Scientist: The target is a bacterial DUF4440 domain-containing protein: MTGDTLASTDIAATIRALEDARYAAVLAGDIDTFAALAHPELAYTHSNAEVDTLDSYLGKLRAGHYVYHRIDHPIARIAVVGDTAVVTGEMHADITAGGVRKRLANRAVAVWVREGGQWLLLAYWPTVIPGESR

The starting minibinder is: SEEEEEDEEDEEEEEEILRYNLYIKLAFFARIISKAAKRGDKGGPPGKEGKEARRARQKKIFEAIAEAFFETQEEILKEYKKKKKKKKKKKK

Modelled complex:
Amino acid sequence: MTGDTLASTDIAATIRALEDARYAAVLAGDIDTFAALAHPELAYTHSNAEVDTLDSYLGKLRAGHYVYHRIDHPIARIAVVGDTAVVTGEMHADITAGGVRKRLANRAVAVWVREGGQWLLLAYWPTVIPGESR
Amino acid sequence: SEEEEEDEEDEEEEEEILRYNLYIKLAFFARIISKAAKRGDKGGPPGKEGKEARRARQKKIFEAIAEAFFETQEEILKEYKKKKKKKKKKKK
């Protein structure tokens, strides 16, 4: 077993746990935990093409604009290149956005970067799966 | 039929919207790559060898992100075509 193989497997397992943790945080309304996992330069895109900064997304969570009731986030692939990890998968959720209940069904790409020994979410980009969002 | 012609027009508009959204994603993607490359390449060796190593790593990051967006676009297109078939069957 080579060190490259072990390191890549360990990083992928770490990224899976971080993806689980960030979704669990917003599901629980644990905004401080999400903020700790996020890069200060986070670009959080929504399926309606709006883009939040870290601060604006946290503000919307604190205001109760986004409330997550259920999240399923199957991961299809994690590609690790040095201190960058690219996650491809899906995000299916029941949410309230701006007081309106919605069902999300999205393909999702997330980018994590390691800085100072810590992996941080740098970008999230969902894409609507036609005919499944309500 | 008139309804079939409206569906074909709607399909063309939806495909154009999907293509436009791809261009927006690619522009956003380029910004993400730039940020990831700067963050991940700090502290590399100086000089020509360090620049070549950073460029090679940046290319691999670009390829990984591009592959992720390409796979997403392909799956979205498959779902769009499946939705069109269902809509056509319901009209019969």

Colleague: All structures and binding outcomes here are computational estimates, and none has been measured.

Scientist: What do I32V and G40R do in the binder's first helix?

Colleague: Predicted binding is stronger, and both edits carry forward. I32 only grazed target L122, whereas the smaller valine settles against target A43 and L122. Glycine 40 hardly reached the target; arginine hydrogen-bonds to target T84 and lies along V113 and E115. Either edit could explain the gain.

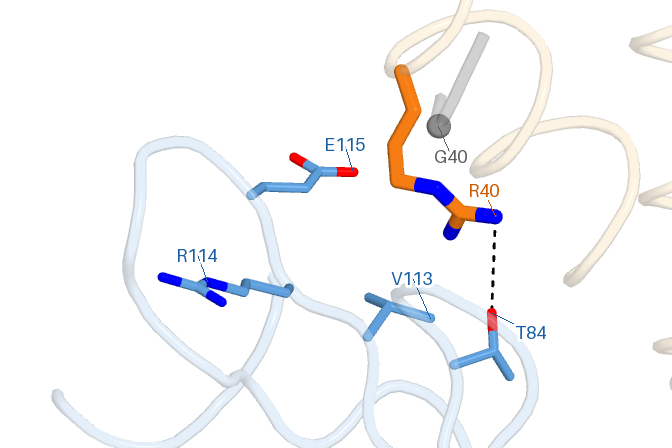
G40R near target T84, V113, R114 and E115, with the old binder overlaid on the new pose, the old residue gray, the new orange and the target's blue. Only one of the repeated predictions is pictured each time, with dashes for its possible hydrogen bonds; the text goes by what most predictions agree on, which may be fewer bonds.

Scientist: And I76R with K83E, in the second helix?

Colleague: The calculation disfavors this mutant. I76 nestled among target R107, T127, I129 and P130, while K83 was peripheral. Arginine might be repelled by target R107, but the mutant's placement is too uncertain to tell.

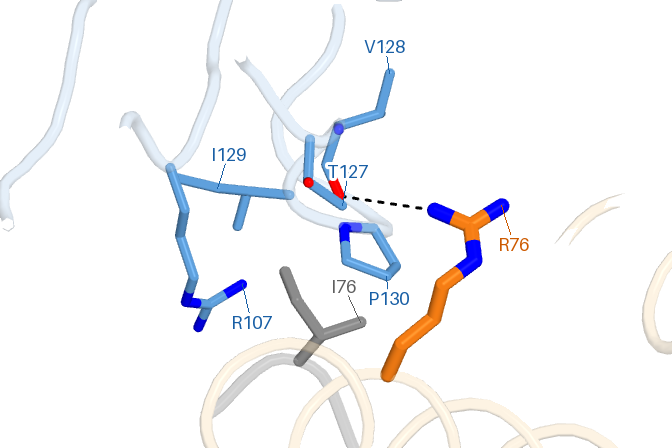
I76R with target R107, T127, I129 and P130.

Scientist: What about I61L and I76M?

Colleague: That is expected to be a weaker binder. I61 rested against target V81 and T84. Both replacements stay hydrophobic, so isoleucine's shape may matter, though there is no reliable pose to confirm it.

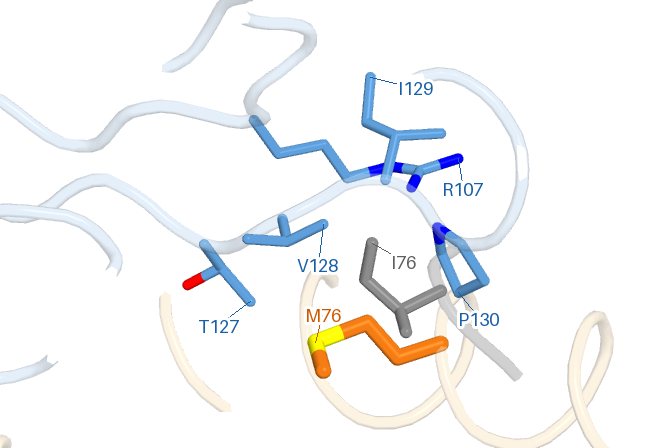
I76M with target R107, T127, I129 and P130.

Scientist: How do E67A and E71V fare?

Colleague: They are predicted to destabilize the complex. E71 formed a salt bridge with target R77, which E67 also brushed. Neither replacement holds a contact, so losing the charge pairing is a plausible cause.

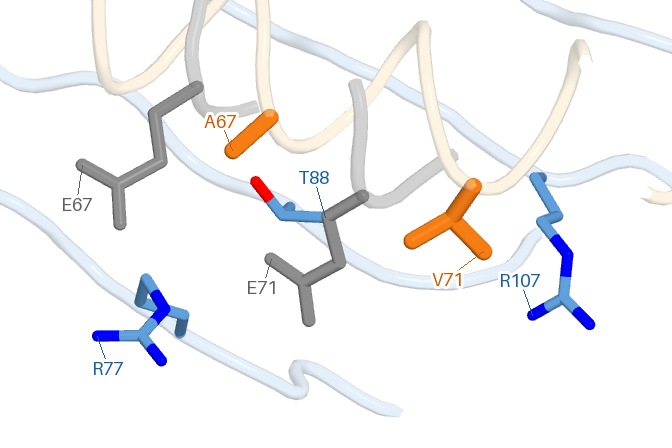
E71V and E67A near target R77, T88 and R107.

Scientist: What happens with K25F and E71S?

Colleague: Predicted binding is weaker. Phenylalanine still meets target W125 but loses lysine's hydrogen bond to the target P126 backbone, and serine gives up the bridge to target R77. The binder shifts, bringing its I24 into contact while its F29 leaves target A123 and W125.

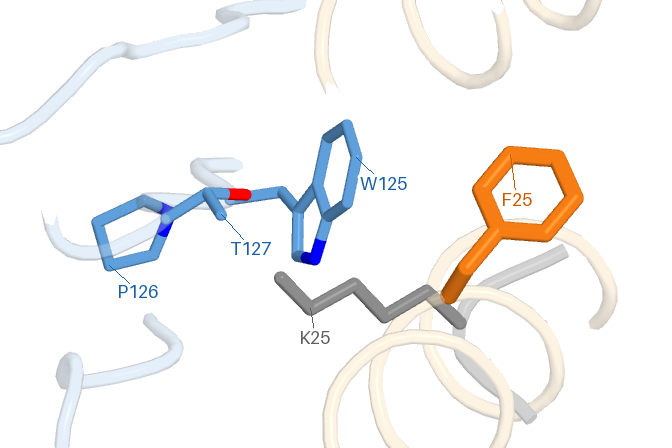
K25F beside target W125, P126 and T127.

Scientist: And F29L with I61V?

Colleague: Predicted binding is about unchanged, so neither is kept. Leucine retains target W125 but loses phenylalanine's reach to V111 and A123, while valine preserves the contacts with target V81 and T84. The pose moves and sheds other contacts, so the tie is not readily explained.

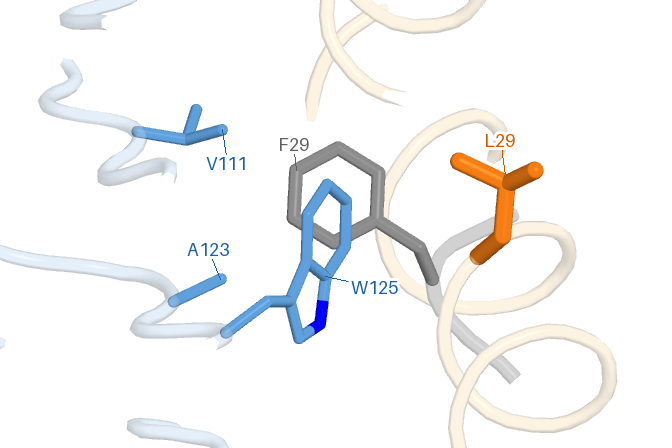
F29L beside target V111, A123 and W125.

Scientist: What if I61L comes with K83N?

Colleague: By the model, this mutant is less likely to bind. Leucine keeps target T84 but loses V81, while asparagine gains a hydrogen bond to the target P130 backbone. Position 61 may prefer branching near the backbone, which isoleucine and valine share.

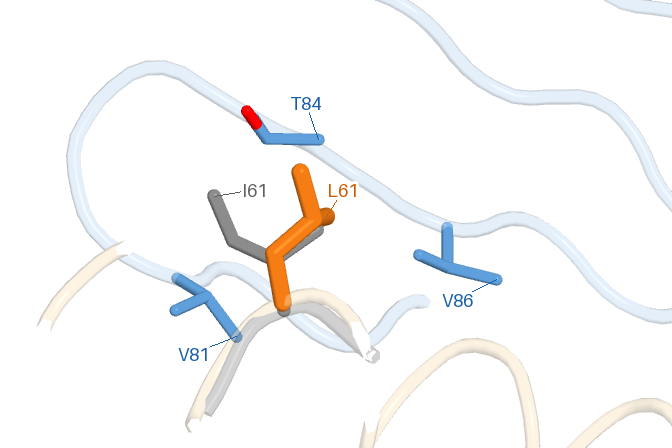
I61L near target V81, T84 and V86.

Scientist: How about L26Y and A36V, in the first helix?

Colleague: The calculation favors them, making this the best design so far. Valine meets target L122 as alanine did, perhaps filling that hydrophobic space better. L26 skimmed target W125, and tyrosine has no lasting contact. Binder R40 also loses target V113, so the contacts leave the gain partly unexplained.

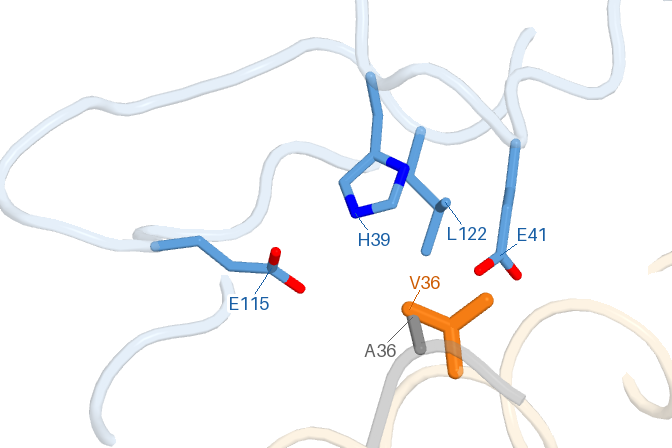
A36V near target H39, E41, E115 and L122.

Scientist: What do K25G and A64I do?

Colleague: They are predicted to destabilize the complex. Glycine gives up most of lysine's contact with target W125. Isoleucine presses against target A79 and V86, where alanine made little contact, but the binder shifts. Its A68 and F69 leave target V109, and its E71 loses target R77. The added bulk may displace the second helix.

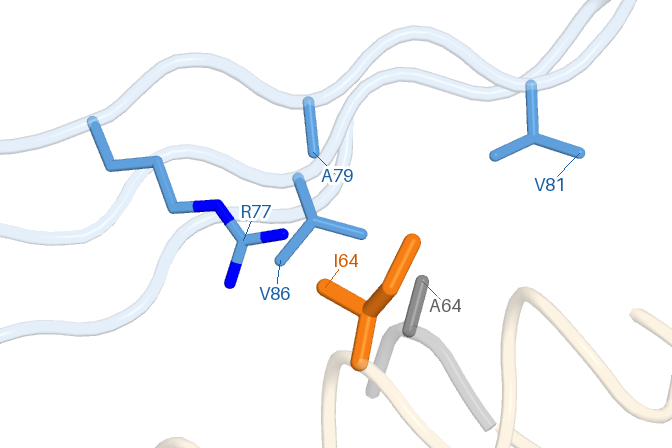
A64I near target R77, A79, V81 and V86.

Scientist: And L22I with R40M?

Colleague: Expect a weaker binder. L22 only brushed target T127, whereas R40 lay against target E115, and neither replacement engages the target steadily. Losing a positive charge beside that glutamate may outweigh gains elsewhere, including a salt bridge from binder K35 to target E41.

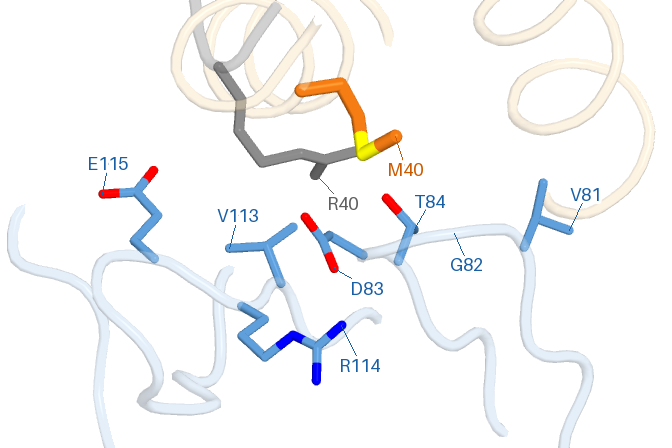
R40M with target D83, T84, R114 and E115.

Scientist: What about L22N and K25G together?

Colleague: Predicted binding is far stronger, and both join the best design so far. Asparagine drops the faint contact with target T127, and glycine merely grazes target W125. However, binder F28 gains target A43, and binder F29 gains target A110 and Y124. Trimming these side chains may let the first helix seat better. Glycine cannot take sole credit, since it was also in the disfavored A64I mutant.

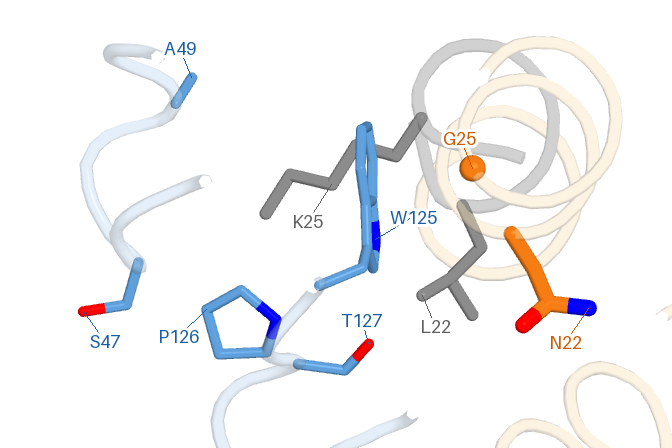
K25G and L22N near target S47, A49, W125 and T127.

Scientist: How do R40E and E79D fare?

Colleague: The calculation strongly disfavors them. R40 hydrogen-bonded to the target R114 backbone and touched E115; glutamate does neither and may be repelled there. At 79, the shorter aspartate keeps target I129, loses P130 and bridges to R107. The pose also shifts, undoing some packing by binder F28 and F29.

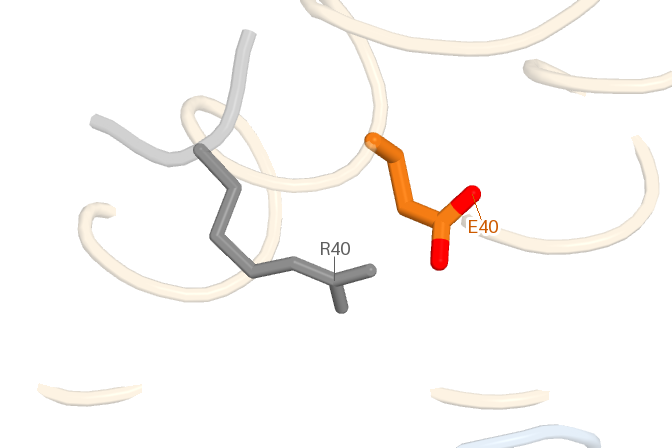
R40E, with the old binder overlaid on the new pose and no target residue near enough to draw.

Scientist: And L18E with E67Q?

Colleague: This mutant is less likely to bind, by the model. Position 18 loses a glancing contact with target T127, and neutral glutamine hardly reaches target R77, where E67 rested. Weaker charge attraction may contribute. The binder also moves, gaining contacts through its N21 but losing some through F28 and F29.

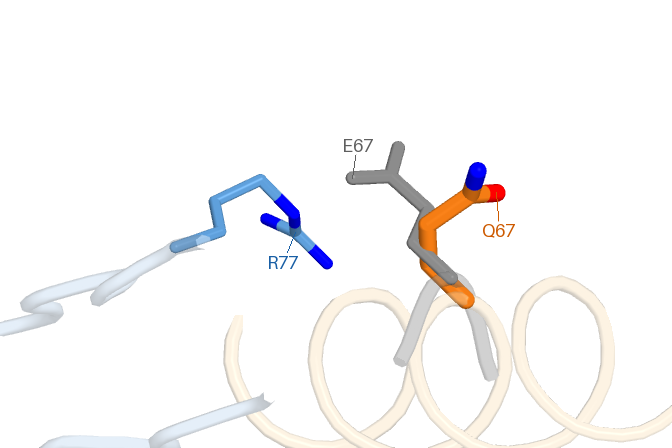
E67Q beside target R77.

Scientist: What happens with I76E and Y80L?

Colleague: Predicted binding is much weaker. Glutamate forms a salt bridge with target R107 but abandons isoleucine's packing against I129 and P130. Leucine still touches target P130, as tyrosine did. This suggests that a charge pair cannot replace the hydrophobic fit at 76, though Y80L may share the cost.

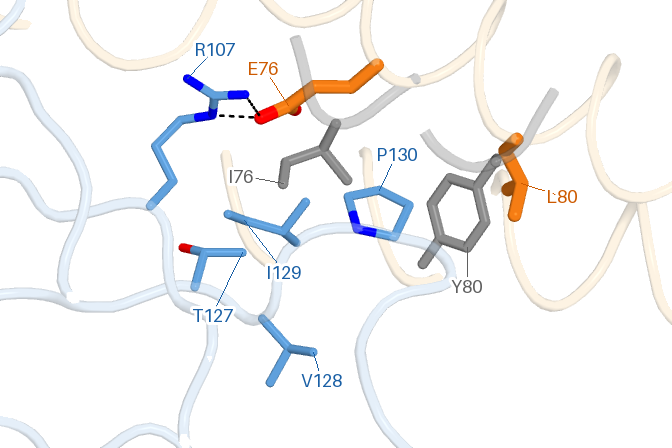
I76E and Y80L near target R107, T127, I129 and P130.

Scientist: What about F29Y and E71P?

Colleague: They are predicted to destabilize the complex greatly. F29 lay across target V109 to V111 and A123 to W125, while E71 bridged to target R77 and R107. Neither replacement keeps a stable contact, and the pose changes. Tyrosine's hydroxyl may be costly to bury, and proline may distort the second helix as well as removing the charge.

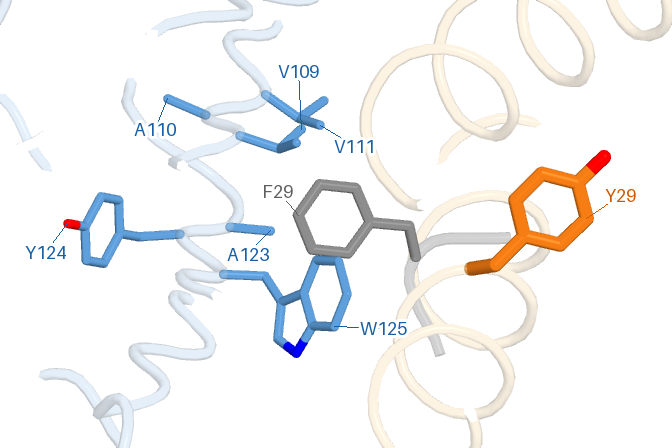
F29Y with target V109, A110, V111, A123, Y124 and W125.

Scientist: And the charge reversals E71K and K83E?

Colleague: That mutant is expected to be a weaker binder. Lysine at 71 loses the bridges to target R77 and R107, which probably repel it, and the contact with T88. At 83, glutamate trades a light touch on target P130 for packing against G131, apparently too little to compensate.

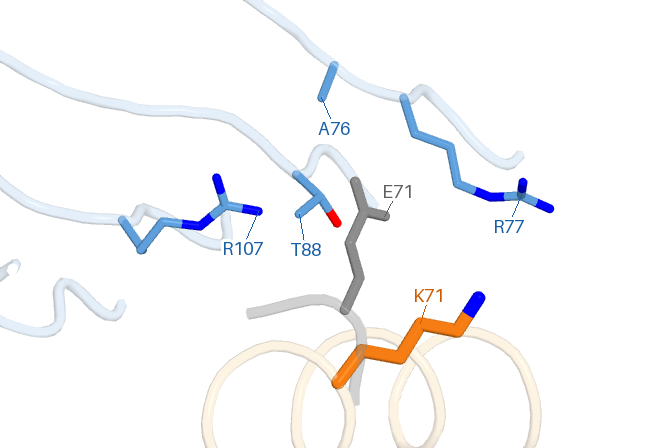
E71K near target A76, R77, T88 and R107.

Scientist: What do E67W and K86R do?

Colleague: The calculation has no clear preference, so the best design so far stands. Tryptophan leans on target R77 as glutamate did, suggesting that position 67 can manage without a negative charge. Neither residue at 86 engages the target, and binder E71 loses its bridge to target R107 without an evident net cost.

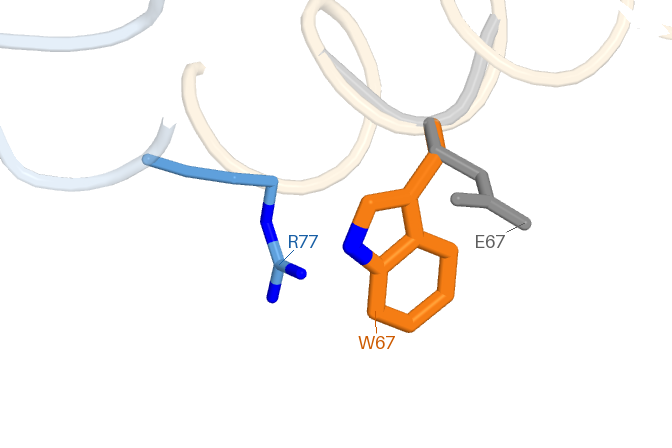
E67W beside target R77.

Scientist: Which design comes out best overall?

Colleague: The one carrying L22N, K25G, L26Y, I32V, A36V and G40R. It has a confidently modelled interface and far stronger predicted binding than the start: SEEEEEDEEDEEEEEEILRYNNYIGYAFFARVISKVAKRRDKGGPPGKEGKEARRARQKKIFEAIAEAFFETQEEILKEYKKKKKKKKKKKK

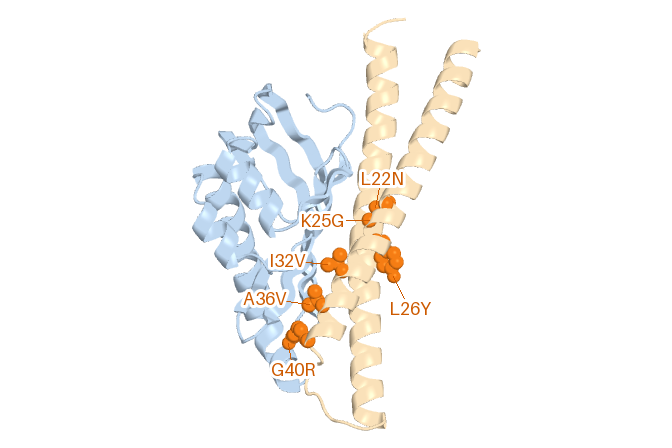
The whole final complex, with the target pale blue, the binder pale orange and side chains that differ from the start as orange spheres.

Scientist: So what does this target want from a binder?

Colleague: The predictions favor hydrophobic coverage of its strands, flanked by matching charges, although paired edits make each position's preference an inference. On the binder's first helix, F28 and F29 cover the region around target W125, and valines at 32 and 36 meet target L122. Asparagine at 22 with glycine at 25 may help that helix settle. Arginines at 39 and 40 suit target E41 and E115.

On the second helix, the predictions favor isoleucine, or possibly valine, at 61 against target V81, glutamate at 71 facing target R77 and R107, and isoleucine at 76 against target I129 and P130. Binder A68 and F69 cover target V109. The calculation disfavors mutants that replace R40, E71 or I76, or that carry leucine at 61, isoleucine at 64 or tyrosine at 29. New contacts elsewhere generally do not pay for disturbing these ones.